# Nanobody variants against a UPF0033 domain protein

The surface that this nanobody covered on its target, a UPF0033 domain-containing protein from Alphaproteobacteria, ran from a loop and a largely nonpolar helix face across to the neighboring strands. All structures and outcomes here were predicted by computer, with no experimental check.

Target sequence: MSEKTILDATGLKCPLPVLKLRKALEGLSIGEKIILHADDPVAPLDVEHFCKTAGHDLLNINQKENYVEFLISKN

Starting nanobody: QVQLQESGGGLVQPGGSLRLSCAASGFLSGNGGVYWVRQAPEKGLEWVSVIYGHGNPVYYADSVKGRFTVSRDNAKNTLYLQMNSLKPEDAAQYYCAKLGAGIRRSVTLVRGQGTQVTVSS

Modelled complex:
Amino acid sequence: MSEKTILDATGLKCPLPVLKLRKALEGLSIGEKIILHADDPVAPLDVEHFCKTAGHDLLNINQKENYVEFLISKN
Amino acid sequence: QVQLQESGGGLVQPGGSLRLSCAASGFLSGNGGVYWVRQAPEKGLEWVSVIYGHGNPVYYADSVKGRFTVSRDNAKNTLYLQMNSLKPEDAAQYYCAKLGAGIRRSVTLVRGQGTQVTVSS
């Protein structure tokens, strides 16, 4: 399994976390995973919508003290 | 496996108030927050508010801040949206929504059928 990249989008407001995620996913192969960190309150909704429309899998969301961690798999 | 059901919509005049309810069947576990979102005809979903279950604050869209208030009654497993000073642009189908597990173990948005809010003179 490939080592997962952590993509830090804390401090960014929508749409920037999703734009950053989209750019990073363009560099991955199908099946590779990436971790996104974001603290915008709407990021979970935007990330879920992006993954759904772009065809990627949002595998997990984990609420941390000051940010949300997303695990995404490229399809 | 959470099922959500919205209620409390109706017709009000501008400046009026409504309280929407979101009844949940199943556990409202604490990851990912619970949203109110709305959709006007031929528009996409617009987020209204989010409440997190693990000590995080409630957040509101700028367009509703100061007018709308979210609350939760954990004993009844119910989320509320108090809407004051309603404007015509608030008219929409309102949904409560939560990110939850999908069939393929993917996280997906789970919401109910919604409740209609109409604001007219």

Numbering is sequential along each chain and follows no antibody scheme. On the target, Pro41 led into a helix bearing Val42, Pro44, Leu45 and Glu48, while the strands supplied Asp57 through Gln63, along with Val68. The nanobody met this surface with its three binding loops, CDR1 to CDR3, and framework residue Trp47. Each variant was made from, and compared with, the best design so far, called the parent.

1. Leu99Ile/Thr108Asn, both in CDR3, lowered predicted affinity. In the parent, Leu99 lay against the target's Pro44, Glu48 and Ile61, and Thr108 hydrogen-bonded to Glu48. The variant could not be placed reliably on the target. Isoleucine branches closer to the backbone than leucine and may have fitted less well, but neither substitution was tested alone.

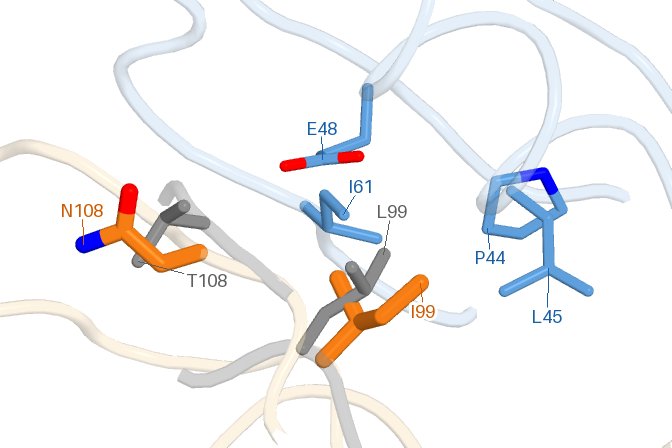
Leu99Ile/Thr108Asn near Pro44, Leu45, Glu48 and Ile61, with old side chains gray, new ones orange and target residues blue. In every panel, a dashed line is a polar contact in that particular model; some don't hold up in repeat predictions, and the text doesn't count them.

2. Gly33Leu, in CDR1, was predicted to bind better and became the parent. Glycine had made no stable contact, whereas leucine reached the target's Pro44. Elsewhere, the nanobody's Tyr52 gained contact with target Val68 but lost its hydrogen bond to the Pro41 backbone, and Thr108 lost its bond to Glu48. Covering the nonpolar proline ring apparently outweighed those losses.

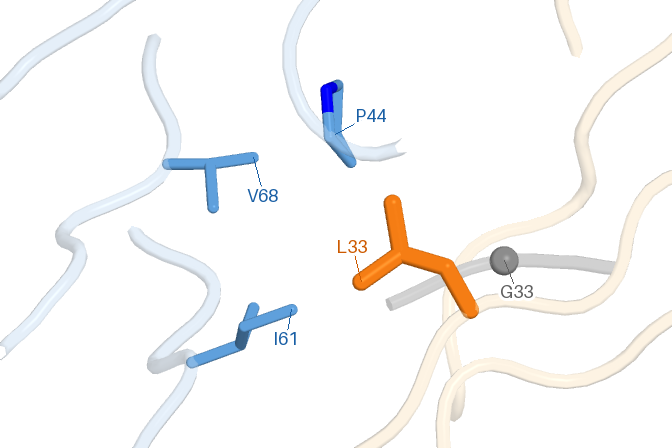
Gly33Leu with target residues Pro44, Ile61 and Val68.

3. Thr108Glu left predicted affinity about the same and was not kept. By now this CDR3 threonine only grazed the target's Glu48, and glutamate did likewise. Two neighboring acids might repel, so the neutral result suggested that the side chain had room to turn away.

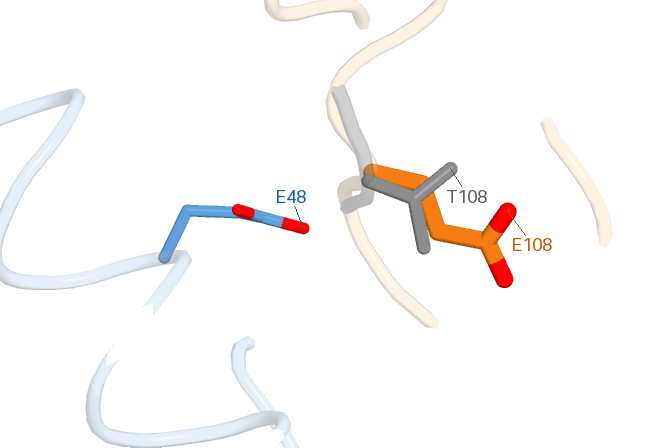
Thr108Glu beside the target's Glu48.

4. With Leu109Tyr, in CDR3, predicted affinity decreased sharply. Leucine had rested against the target's Leu45 while its backbone hydrogen-bonded to Glu48. No dependable binding arrangement emerged with tyrosine, whose large, rigid ring may have been a poor match for this spot on the helix.

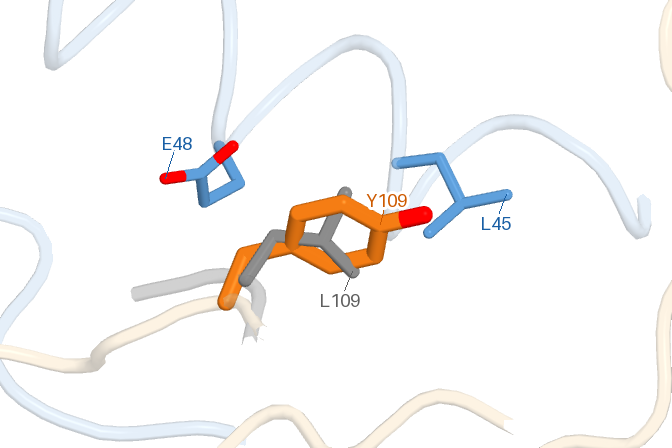
Leu109Tyr with target residues Leu45 and Glu48.

5. Val50Thr/Gly102Asn was computed to be roughly neutral, so the parent stayed. In CDR2, Val50 had only brushed the target's Pro41, while threonine packed against it and hydrogen-bonded to its backbone. However, the nanobody's Tyr35 lost its own bond to that backbone and Tyr52 lost contact with target Val68, so gains and losses may have cancelled. Neither residue at CDR3 position 102 engaged the target consistently.

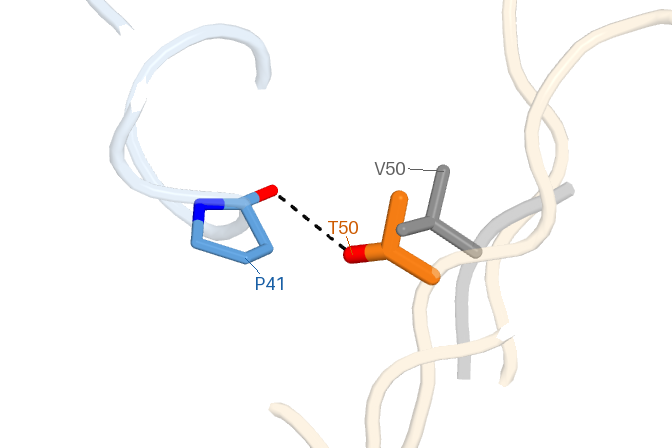
Val50Thr beside the target's Pro41.

6. Tyr52His, in CDR2, was expected to hurt binding. Tyrosine had spanned the target's Gln63 and Val68, but the smaller histidine scarcely reached Gln63. The nanobody's Thr108 regained its hydrogen bond to target Glu48, which seemingly could not make up for the lost packing.

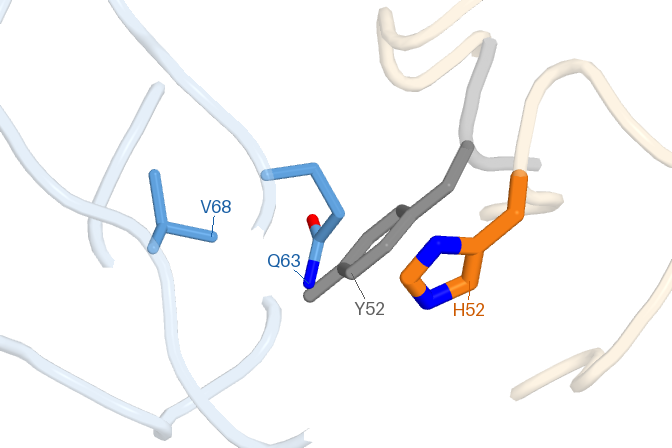
Tyr52His with target residues Gln63 and Val68.

7. Asn56Gly made little difference to predicted affinity and was set aside. The backbone of this CDR2 asparagine had hydrogen-bonded to the target's Gln63, and glycine held no lasting contact. The bond was probably worth little, as often happens where water can take a partner's place.

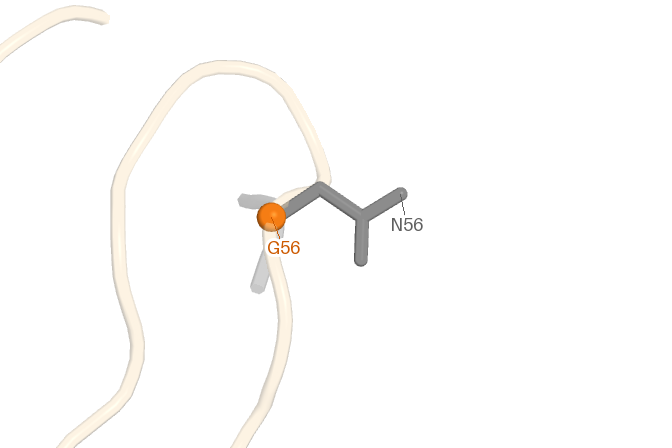
Asn56Gly, with no target residue close enough to be drawn.

8. Predicted affinity was lower with Tyr35Ile. This CDR1 tyrosine had hydrogen-bonded to the backbone of the target's Pro41 and covered Pro44 and Leu45, whereas isoleucine retained only Leu45. The nanobody's Leu99 also came away from Pro44 and Glu48. Its Tyr52 picked up the Pro41 bond and Pro44 contact, and its Arg104 formed a salt bridge with target Asp57, but these apparently fell short of replacing the tyrosine.

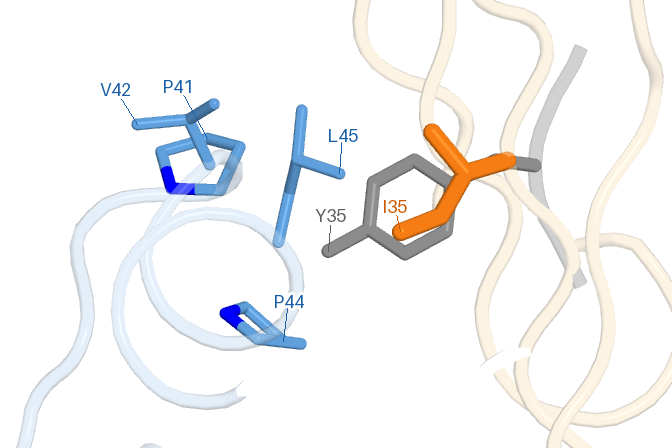
Tyr35Ile with target residues Pro41, Val42, Pro44 and Leu45.

9. Leu109Asn was computed to be strongly unfavorable. The parent's contacts with target Leu45 and Glu48 gave way to an uncertain placement of the nanobody. Asparagine is close to leucine in size but polar. Together with the tyrosine result, this suggested that the position needed both a nonpolar side chain and a leucine-like shape.

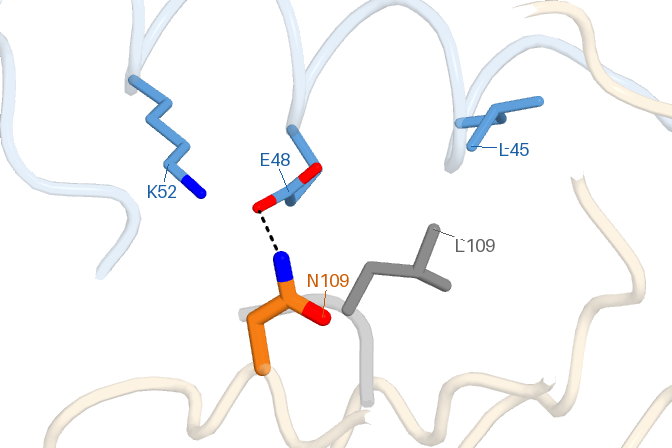
Leu109Asn with target residues Leu45, Glu48 and Lys52.

10. The Tyr35Phe variant was predicted to bind worse. Phenylalanine preserved the packing against the target's Pro44 and Leu45, and the nanobody's Val50 gained contact with Pro41, but the hydrogen bond to the Pro41 backbone disappeared. Because the two side chains differ only by a hydroxyl, and isoleucine had lost the same bond, that bond probably mattered in its own right.

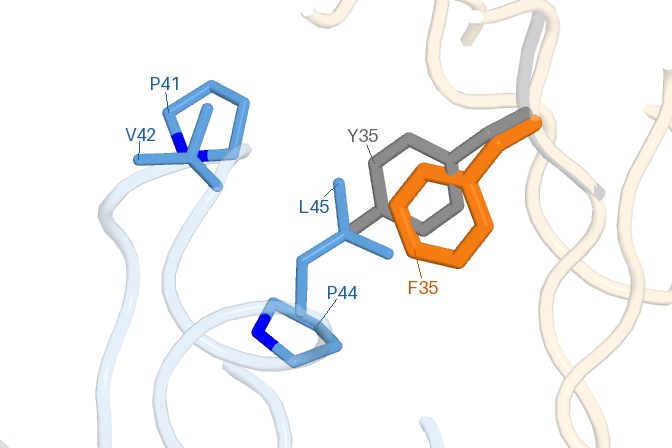
Tyr35Phe with target residues Pro41, Val42, Pro44 and Leu45.

11. Val107Asp, in CDR3, caused a large decrease in predicted affinity. Valine had paired backbone to backbone with the target's Leu58 and nestled against Leu58, Asn60 and Ile61. The variant yielded no trustworthy model of the complex. A likely reason was the cost of stripping water from a charged group to set it among nonpolar neighbors.

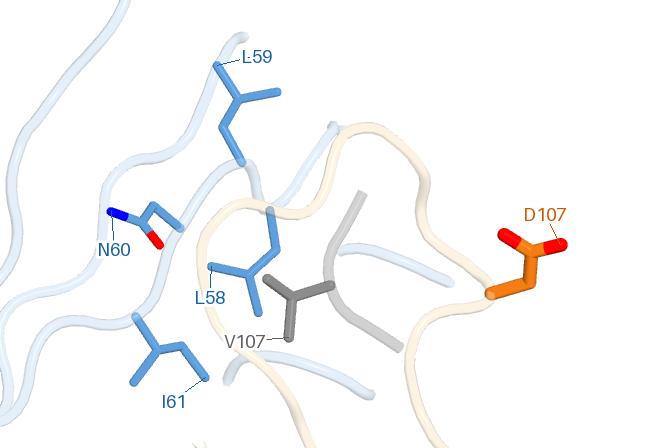
Val107Asp, laid onto the parent's pose, with target residues Leu58, Leu59, Asn60 and Ile61.

12. Tyr59Trp, in CDR2, was predicted to bind far worse. Tyrosine had leaned on the target's Pro41, and with tryptophan the nanobody's position became uncertain. Both residues are aromatic, so the wider double ring may simply have been too bulky, although no reliable contacts were available to confirm this.

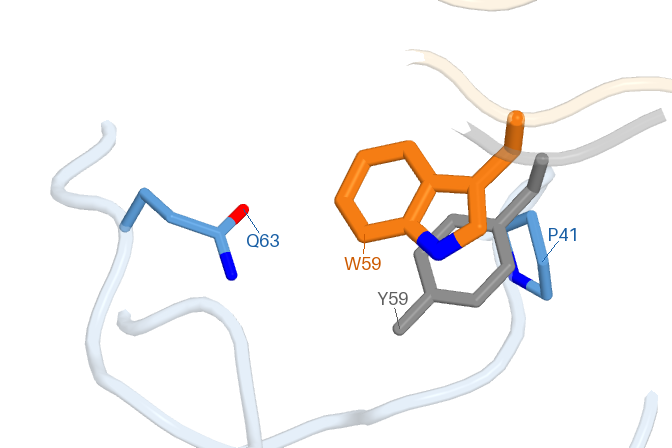
Tyr59Trp with target residues Pro41 and Gln63.

13. Val50Met left predicted affinity essentially unchanged and was not carried forward. The longer methionine settled against the target's Pro41, which valine had hardly reached. As in the variant containing Val50Thr, closer contact from this position brought no evident benefit, perhaps because other residues already covered the proline.

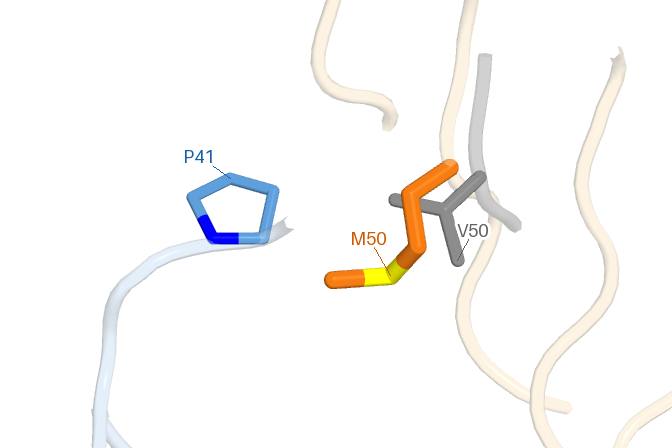
Val50Met beside the target's Pro41.

14. Tyr59Val/Ser106Arg increased predicted affinity, and both substitutions passed into the parent. Valine maintained the contact with the target's Pro41, so an aromatic ring was not required for it. In CDR3, Ser106 had only skimmed target Asp57 and Leu58, whereas arginine lay along Asp57 and formed a salt bridge with it. That charge pair was a plausible contributor, but no variant separated the two substitutions.

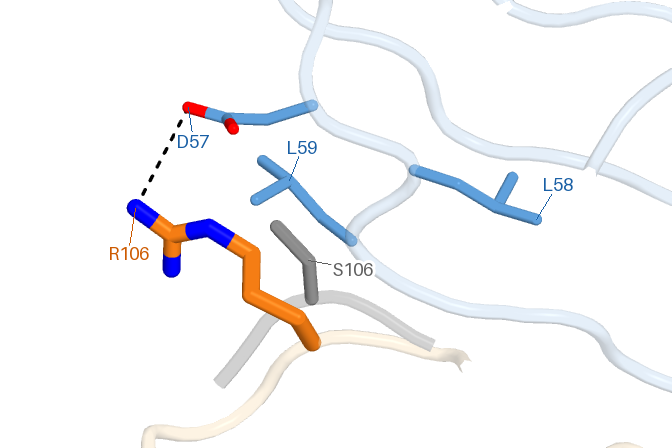
Ser106Arg with target residues Asp57, Leu58 and Leu59.

15. Ala101Lys, in CDR3, was computed to be favorable and was kept. Alanine had had no regular partner, while lysine extended to pack against the target's Asn60. No salt bridge appeared, so the benefit may have come more from the side chain's reach than from its charge.

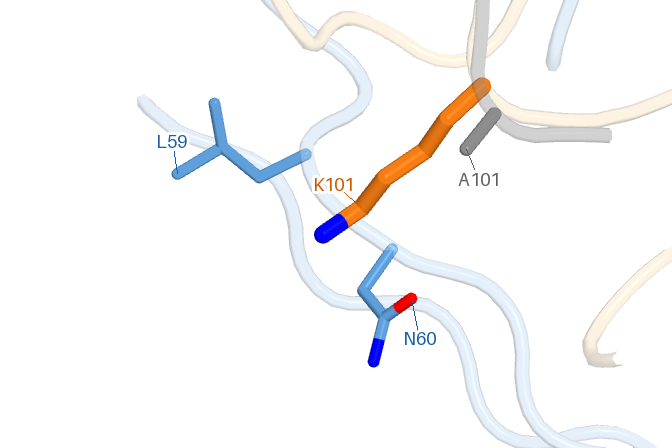
Ala101Lys with target residues Leu59 and Asn60.

16. Predicted affinity decreased with Tyr52Thr. Tyrosine in this parent packed against the target's Gln63, and so did threonine, leaving the result unexplained by the contacts. As with histidine, a smaller side chain may have covered the surface less fully.

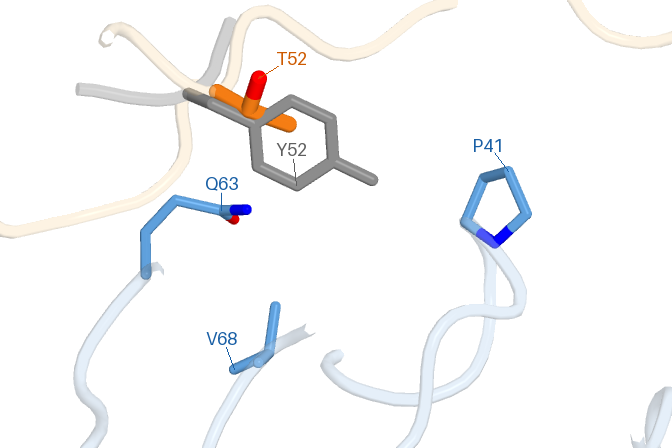
Tyr52Thr with target residues Pro41, Gln63 and Val68.

17. Tyr52Pro was expected to hurt binding severely. The contact with the target's Gln63 vanished and proline found no replacement, although the nanobody's Val50 gained contact with Pro41. Proline also restricts the backbone and lacks an amide hydrogen, so strain in CDR2 could explain why the penalty was so large.

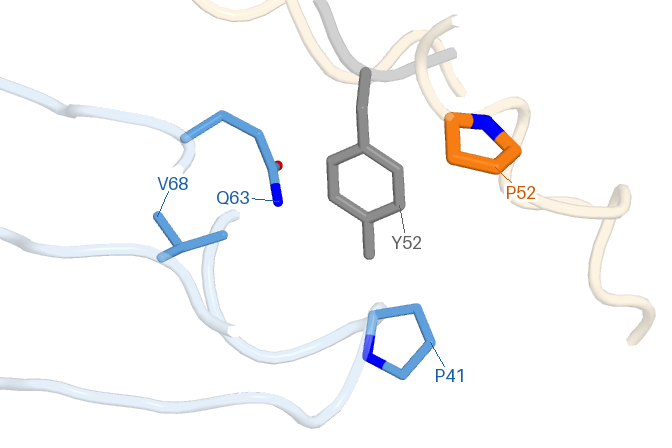
Tyr52Pro with target residues Pro41, Gln63 and Val68.

18. Gly32Asp, in CDR1, gave higher predicted affinity and became the parent. Glycine had made only glancing contact with the target's Ile61, whereas aspartate hydrogen-bonded through its backbone to Gln63. The backbones of the nanobody's Asn31 and Gly53 also bonded to Gln63, and Leu33 packed against it, while Leu99 lost contact with Ile61. Since the new bonds came from the main chain, aspartate may have acted by favoring a suitable loop shape.

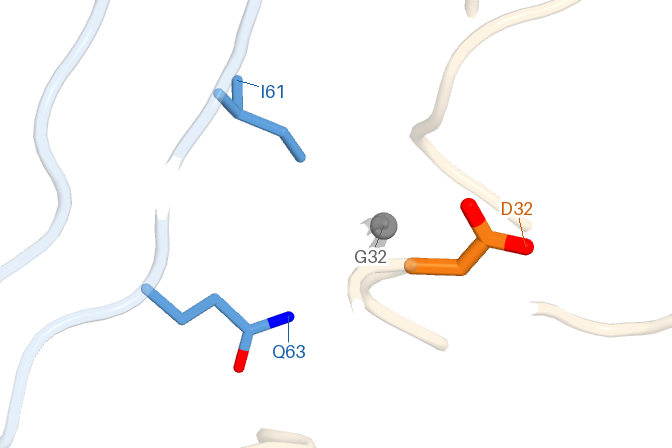
Gly32Asp with target residues Ile61 and Gln63.

19. Val107Ala was computed to be unfavorable. Alanine preserved the backbone pairing with the target's Leu58 and still touched Leu58 and Ile61, but no longer reached Asn60. The nanobody's Leu99 regained contact with Ile61. The penalty was milder than for aspartate, consistent with a site that tolerated underfilling better than a charge.

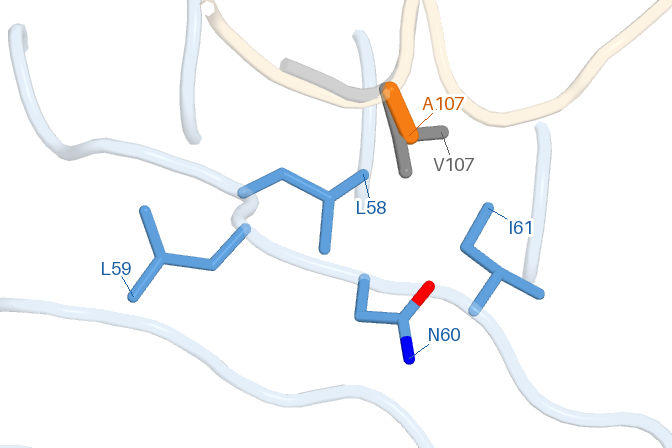
Val107Ala with target residues Leu58, Leu59, Asn60 and Ile61.

The best design overall was variant 18, which carried Gly32Asp/Gly33Leu/Tyr59Val/Ala101Lys/Ser106Arg. It was predicted to bind far better than the starting nanobody, and its interface was modelled with confidence.

Final sequence: QVQLQESGGGLVQPGGSLRLSCAASGFLSGNDLVYWVRQAPEKGLEWVSVIYGHGNPVVYADSVKGRFTVSRDNAKNTLYLQMNSLKPEDAAQYYCAKLGKGIRRRVTLVRGQGTQVTVSS

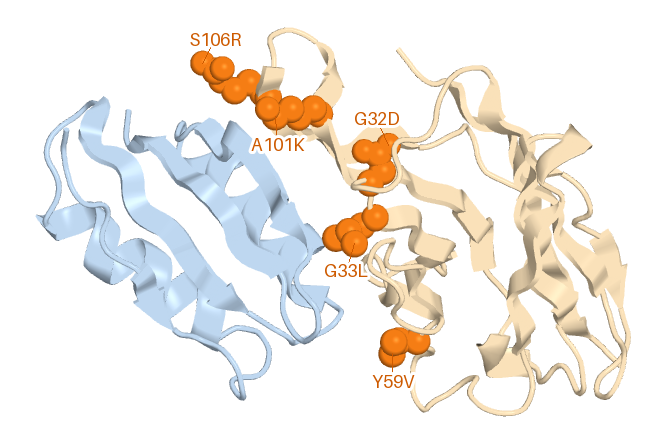
The whole final complex, with the target pale blue, the nanobody pale orange and side chains that differ from the start as orange spheres.

Over the target's helix and adjoining loop, the predictions favored well-fitted nonpolar cover: the nanobody's Leu33 and Leu99 on Pro44, Leu109 on Leu45, and Trp47, which was never varied, on Pro41 and Val42. Position 35 did best with tyrosine, offering a ring to the helix and a hydroxyl to the Pro41 backbone. Along the target's strands, they favored Val107 beside Leu58, a large aromatic side chain at position 52 near Gln63 and Val68, a long one at 101 reaching Asn60, and Asp32 in a loop presenting backbone groups to Gln63. Arg106 opposite target Asp57 was favored in combination with Val59.

The predictions argued against a polar or bulky replacement for the nanobody's Leu109, an acidic or smaller residue at 107, tryptophan at 59, loss of the hydroxyl at 35, and smaller residues at 52, especially proline. The paired Leu99Ile/Thr108Asn was also disfavored, while the remaining substitutions at 50, 56, 102 and 108 made little predicted difference.